# Designing a minibinder against a LOG family protein

The target is a LOG family protein from a Mollicutes bacterium.

Target sequence: MNVLIISSASVNIDENYINIAKKISEFLATRKCDLIFGGSHLSMMGVCYQEFIKRNRQVYAFTNDAYVDELPKIKEAKPIVLRTTFDLKKAMFEKSDLIVCLAGGIGTLSELLSYIEERRINEKKTPIIIYDENDFYKYLTLQLEQMKNEKFINDEIIKTFQIVNNFEEFKKNFNILSLKESIII

Starting binder sequence: MIKAYVKKEPNGYWAIYIVDDKNRPLYQPYYLEGGFDEKEVKRFVKRVVKGPVEVIFDPNYKPQ

Predicted structure:
């Protein structure tokens, strides 16, 4: 199972976000998932990379030509280099079997919204889980409700993803998705 | 001298295998989309390997 973890390379963020990235990555790697990520050695992304590498998992780093100098800093990863952010997002989506979105900045939110839209229009219906332990995504949820109330979106968009508020909910949702994948073979 | 063996994969991507003087891998394979030309691929390898590197385009290369 290839898991795309959307997180951040931002430094100086609250240690709780680092601890969440570690906990989620440790669980997924122990469940023999492989990692798809944005290819940074920093912060949440770096922690995700290390937890999968420690457990001898495959790690795929999707990046563009502009960030080539970062690649030797994640030397155990398999880098996949494309020219544009658009091509990167599409390639990451197509390779993923599960998308897990953690807290992050504008790049994280851009990826999340792109994958929600891609799941809506694509034949491939990759599951999306948003990990929202700290109410980090409260205002995104309120914005989506406003869009729905004003009839710019409907419940079909809301059904493209699941929000989990703690680690026990995350594990439960992962186990359900894991069973469905085994039945499909 | 470090060597970078480069070939085109069936999916259209460039595969790049960077090895030391005893053919031991220094990195995991690098994959570049097929839209990069050979000059761009060489430039990429030289940015990753900060030192002397021989870039060899070998469509039949078999990694160890």
């Amino acid at each position: 199972m290839n898991v795309l973890i959307i997180s951040s390379a931002s430094v100086n963020i609250d240690e709780n976000y680092i601890n969440i990235a570690k906990k989620i990555s440790e669980f997924l790697a122990t469940r023999k998932c492989d990692l798809i990520f944005g290819g940074s050695h920093l912060s949440m992304m770096g922690v995700c990379y290390q937890e999968f590498i420690k457990r001898n998992r495959q790690v795929y780093a999707f990046t563009n030509d502009a960030y080539v100098d970062e690649l030797p800093k994640i030397k155990e990863a398999k880098p996949i280099v494309l020219r544009t952010t658009f091509d990167l997002k599409k390639a990451m989506f197509e390779k993923s079997d599960l998308i897990v979105c953690l807290a992050g900045g504008i790049g994280t939110l851009s990826e999340l919204l792109s994958y929600i839209e891609e799941r809506r229009i694509n034949e491939k219906k990759t599951p999306i889980i948003i990990y929202d332990e700290n109410d980090f995504y409260k205002y995104l949820t309120l914005q989506l409700e406003q869009m729905k109330n004003e009839k710019f979106i409907n419940d079909e968009i809301i059904k493209t993803f699941q929000i989990v508020n703690n680690f026990e909910e995350f594990k439960k949702n992962f186990n359900i998705l894991s069973l469905k994948e085994s039945i499909i073979i | 001298m470090i060597k970078a063996y480069v070939k085109k994969e069936p999916n259209g991507y460039w595969a790049i295998y960077i090895v030391d003087d005893k053919n031991r891998p220094l990195y995991q394979p690098y994959y570049l989309e097929g839209g990069f030309d050979e000059k761009e691929v060489k430039r990429f390898v030289k940015r990753v390997v900060k030192g002397p590197v021989e870039v060899i385009f070998d469509p039949n290369y078999k990694p160890q």

All structures and effects on binding described here come from prediction, not from laboratory measurement.

## The binder's strand and helix

The predicted effect of Y30M/F44I/K50G on affinity is beneficial, and this design becomes the running best. On the binder's interface strand, Met30 lies against target Pro79 and Val81, whereas tyrosine touched Leu71 and Pro79. In the binder's helix, Ile44 meets target Asp65 and Val68, giving up the phenylalanine's contacts with Leu71 and Val81. Gly50 loses a salt bridge to target Asp69, but binder Arg47 forms one instead. Slimmer hydrophobic side chains may fit better here, although no single mutation can be credited.

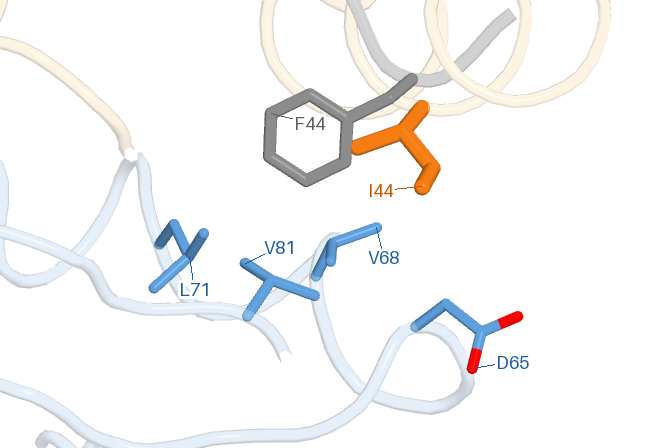
F44I beside target Asp65, Val68, Leu71 and Val81, with the old side chain gray, the new one orange and target residues blue. Here and below, any dashes link polar atoms that lie close in one sampled model; the text counts only contacts that most of the models share.

By the model's reckoning, Y27W/R47I binds about as well as the running best, which is retained. In the loop before the binder's strand, Trp27 keeps target Lys75 but loses Pro72. Ile47 rests on target Val68 and Asp69, without the arginine's salt bridge or its hydrogen bonds to the backbone of Asp65 and Ala66. New contacts may compensate: binder Arg43 pairs with target Asp65, and binder Val48 reaches target Leu71.

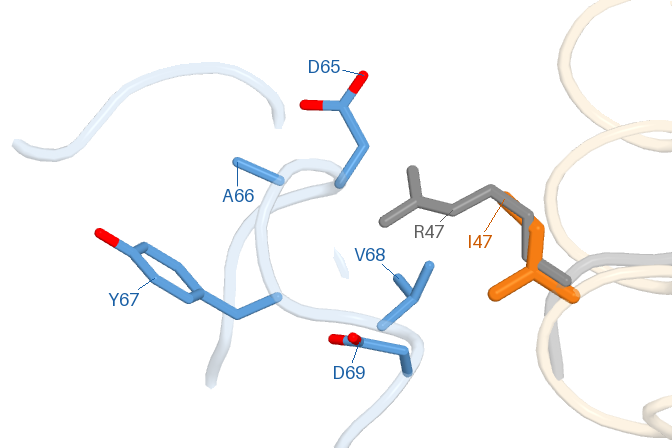
R47I with target residues Asp65 to Asp69.

Introduced into this binder, M30Y/E40D is a predicted setback and is discarded. Tyr30 again trades target Val81 for Leu71, while Asp40, in the helix, preserves the salt bridge to target Arg83. Either the rigid ring or the shorter acid could fit less well.

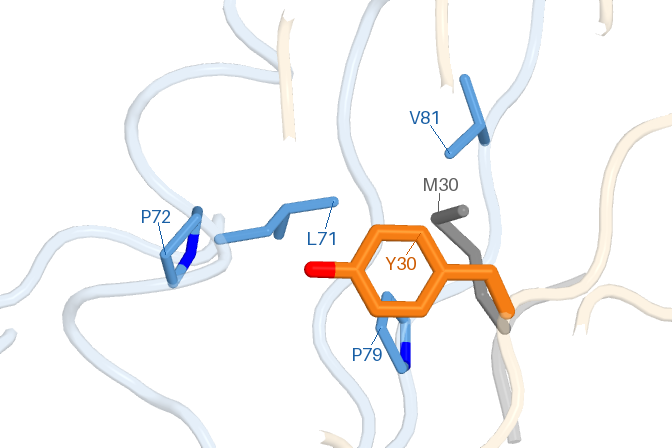
M30Y with target Leu71, Pro72, Pro79 and Val81.

## The strand pairing and the adjoining loop

For Y13Q/E33Q/R47D, the model's call is worse. Binder position 13 loses only a marginal contact with target Ile80 and Leu82. Gln33 keeps the strand's backbone pairing with target Val81 and removes a charge near target Asp87, but forfeits a hydrogen bond to the Arg83 backbone. Asp47 only grazes target Val68 and Asp69. A short acid beside an acidic patch, offering neither arginine's bonds nor isoleucine's packing, is a plausible liability.

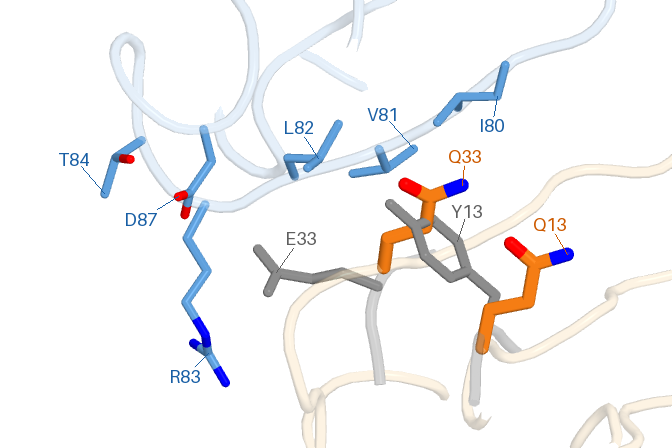
E33Q and Y13Q with target residues Ile80 to Thr84 and Asp87.

The expected effect of F36W/R47N on affinity is detrimental. In the loop after the binder's strand, Trp36 touches the same target residues as phenylalanine: Asp65, Val81, Leu82 and Arg83. Asn47 loses the arginine's bonds and makes little contact, while binder Ile44 slips off target Val68. The thinner helix contact may explain the result, though the larger ring could also contribute.

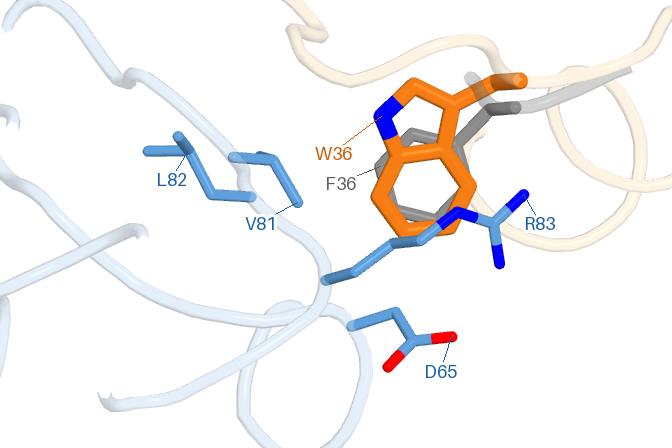
F36W with target Asp65, Val81, Leu82 and Arg83.

The model rates Y31E/E33V a stronger binder than the running best, which it replaces. Both binder positions keep their backbone hydrogen bonds to the target strand, at Pro79 and Val81. Glu31 adds packing and a salt bridge with target Lys78. Val33, a residue well suited to strands, still touches target Leu82 and removes the like charge near Asp87, though the hydrogen bond to the Arg83 backbone goes. Binder Arg43 also pairs with target Asp65. In effect, the acid moves from a repulsive neighbor to an attractive one, which probably helps.

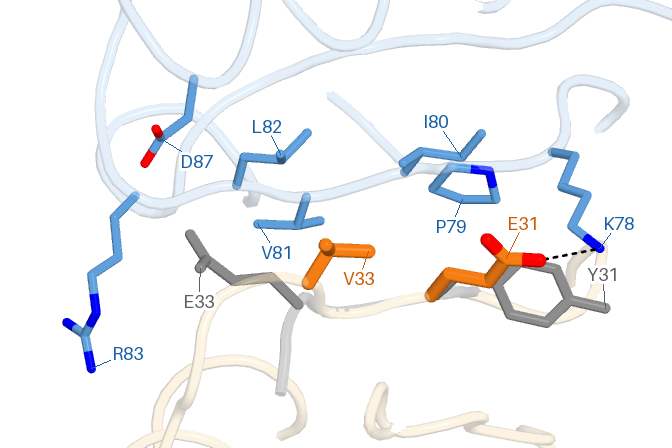
E33V and Y31E with target residues Lys78 to Arg83 and Asp87.

E31F/F36H/R47I is predicted to be a large setback for binding. Phe31 keeps the backbone pairing but loses target Lys78. His36 hydrogen-bonds to target Asp65 and still touches Arg83, yet leaves the hydrophobic Val81 and Leu82. Ile47 again gives up the arginine's polar bonds. Since R47I was tolerated alongside Y27W, suspicion falls mainly on the other two mutations.

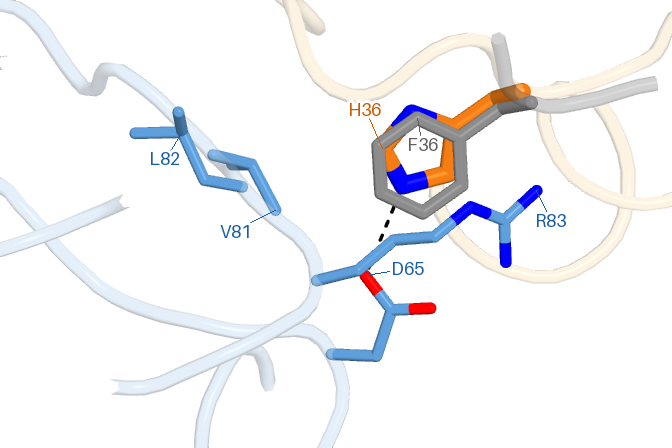
F36H with target Asp65, Val81, Leu82 and Arg83.

The computed verdict on L32F/F36V/E40D is worse. On the strand, Phe32 adds target Arg83 to its Val81 contact, but Val36 merely brushes Arg83, and binder Gly35 loses its backbone hydrogen bond to that residue. Asp40 keeps its salt bridge while sitting near the like-charged target Asp65. Valine seems too small to cover the surface that Phe36 occupies.

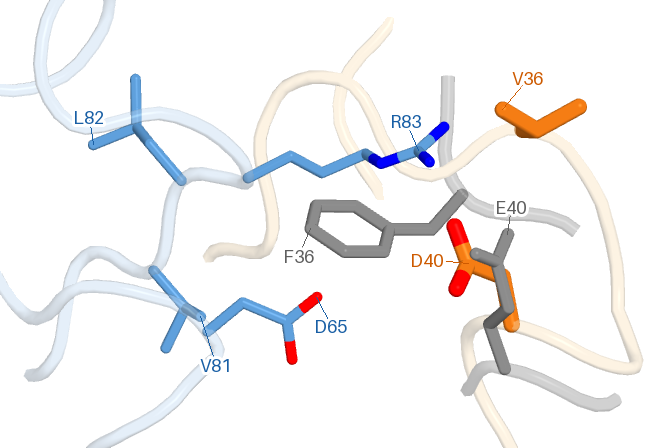
F36V and E40D with target Asp65, Val81, Leu82 and Arg83.

## The surface around target Pro79 and Val81

The modelled effect of M30Y/E31Q on affinity is detrimental. Tyr30 once more exchanges target Val81 for Leu71. Gln31 retains the backbone pairing and touches target Ile80, but loses Lys78. Glutamine is nearly the shape of glutamate, so this is consistent with the charge mattering, although the tyrosine confounds the comparison.

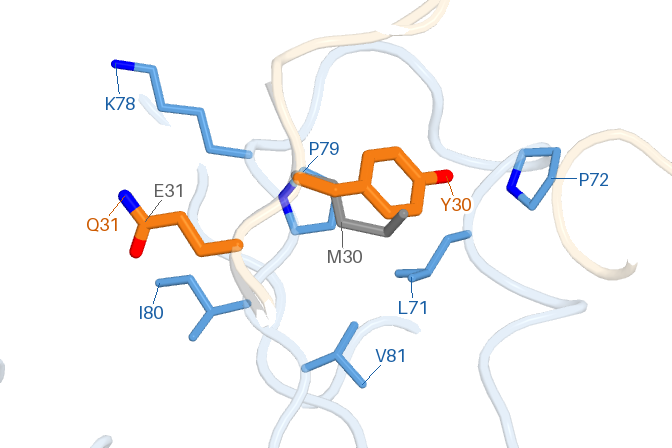
E31Q and M30Y with target Leu71, Pro72 and Lys78 to Val81.

By the model's reckoning, M30Y/I44F is a far weaker binder than the running best. Both starting aromatics return and touch target Leu71, and Phe44 also reaches Val81 while leaving Asp65. Binder Phe36 loses target Val81, and binder Arg47 loses its hydrogen bond to target Ala66. The two rings may crowd this surface and displace their neighbors, so reaching more target residues need not mean a better fit.

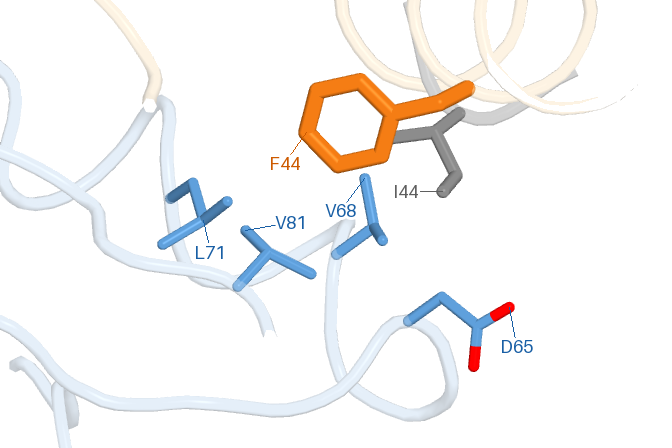
I44F with target Asp65, Val68, Leu71 and Val81.

## The flanking loops and the helix face

P25A/Y27F is a predicted improvement for binding and becomes the running best. Binder position 25 has no stable target contact before or after. Without the tyrosine's hydroxyl, Phe27 adds target Leu71 to Pro72 and Lys75. Nearby, binder Gln28 gains hydrogen bonds to target Gln58 and the Glu76 backbone, and the backbone of binder Pro29 bonds to target Lys78. The loop appears to settle more closely, whether through the less polar ring, the freedom gained by removing proline, or both.

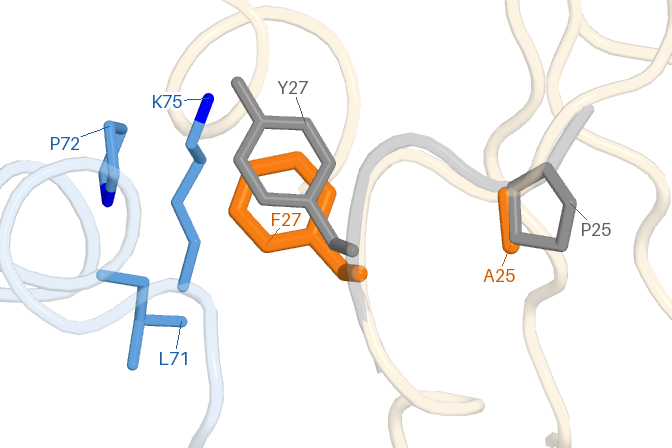
Y27F and P25A with target Leu71, Pro72 and Lys75.

For Q28Y/M30Y/P59E, the prediction is far worse. Tyr28 still bonds to target Gln58 and adds contact with Pro79, but the bond to the Glu76 backbone disappears, as does the one from binder Pro29 to target Lys78. Tyr30 loses target Val81 as before, and binder position 59 remains without steady contact. Two nearby rings may disturb the loop's seating.

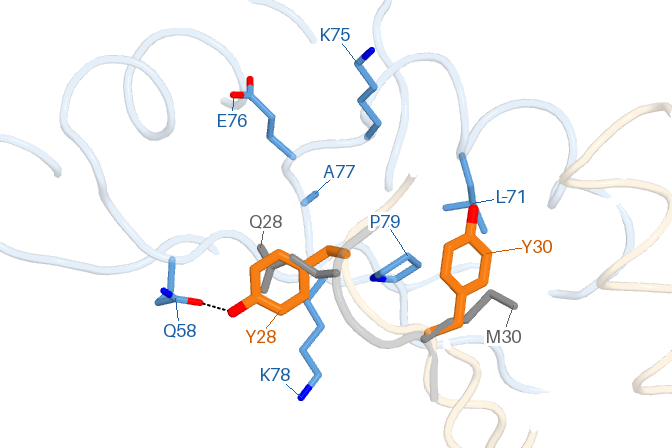
Q28Y and M30Y with target Gln58, Leu71 and Lys75 to Pro79.

The expected effect of F27Y/I44L on affinity is detrimental. Tyr27 loses target Leu71, and binder Gln28 loses both hydrogen bonds, even though Ala25 remains. Leu44 touches the same target residues as isoleucine. This points toward phenylalanine at 27 as the support for the loop, without excluding a cost from leucine.

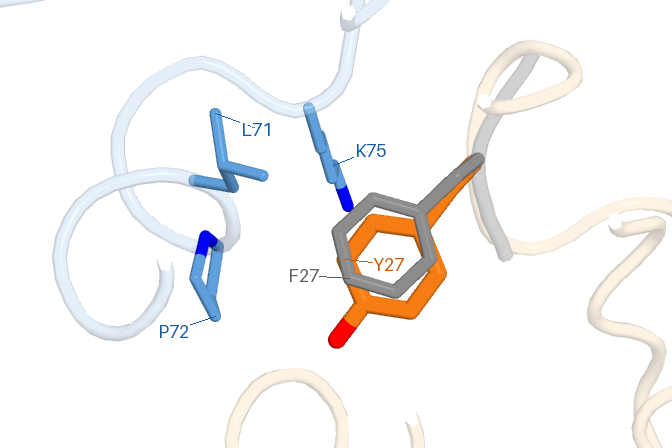
F27Y with target Leu71, Pro72 and Lys75.

The model finds F27Q/F36R/R43Y a much weaker binder than the running best. Gln27 retains only target Lys75, and the loop's hydrogen bonds to target Gln58, Glu76 and Lys78 give way to a backbone bond with Lys75. Arg36 forms a salt bridge with target Asp65, but loses Leu82 and brings positive charge close to Arg83. Tyr43 gives up the helix's salt bridge to Asp65. The new polar contacts apparently cannot make up for these combined losses.

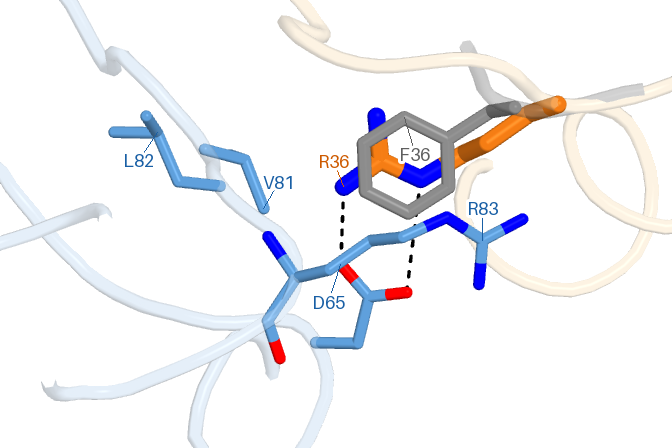
F36R with target Asp65, Val81, Leu82 and Arg83.

Introduced into this binder, L32M/G35D/V48A is a predicted improvement and is carried forward. Met32 keeps the contact with target Val81, Asp35 keeps the backbone hydrogen bond to target Arg83, and Ala48 retains target Val68 while releasing Leu71. An acid near Arg83 might help, but no new salt bridge appears, and the contacts do not explain the gain.

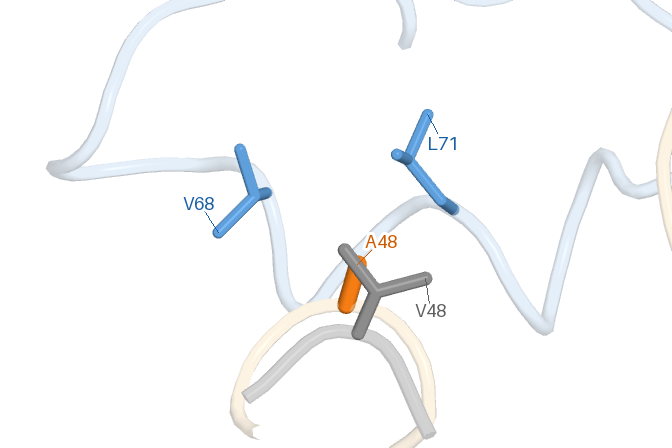
V48A with target Val68 and Leu71.

## What the target asks of a binder

The best design carries P25A/Y27F/Y30M/Y31E/L32M/E33V/G35D/F44I/V48A/K50G. It is predicted to bind far better than the starting design, with a confidently modelled interface.

Final binder sequence: MIKAYVKKEPNGYWAIYIVDDKNRALFQPMEMVGDFDEKEVKRIVKRAVGGPVEVIFDPNYKPQ

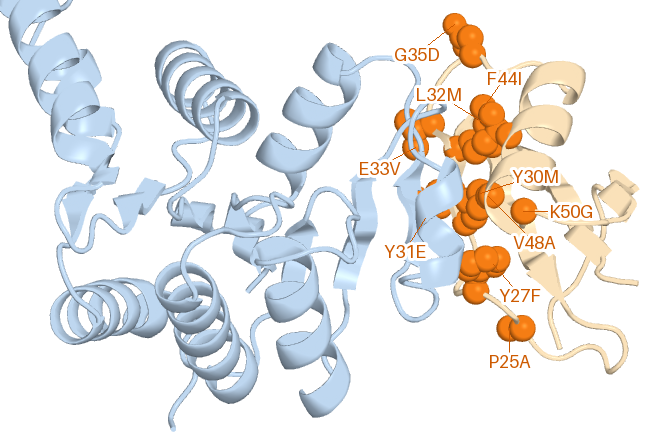
The final complex, with the target pale blue, the binder pale orange and side chains that differ from the start as orange spheres.

The predictions favor a binder strand that pairs, through the backbone of positions 31 and 33, with target Pro79 and Val81. Along it they favor methionine at 30, a flexible hydrophobic residue at 32, glutamate at 31 facing target Lys78, and uncharged valine at 33 near target Asp87. In the flanking loops, they favor Phe27 on target Leu71 and Pro72, Gln28 for hydrogen bonding, and Phe36 on target Leu82 and Arg83. On the helix, they favor Glu40 opposite target Arg83, Arg43 and Arg47 near target Asp65, and compact Ile44 and Ala48 against target Val68.

The predictions argue against tyrosine at binder position 30, especially with phenylalanine at 44 or tyrosine at 28. They also disfavor polar groups at 27, small or polar replacements at 36, loss of the charge at 31, a shorter acid at 40, and short polar residues at 47. Because every design combines mutations, these preferences for individual positions remain inferences.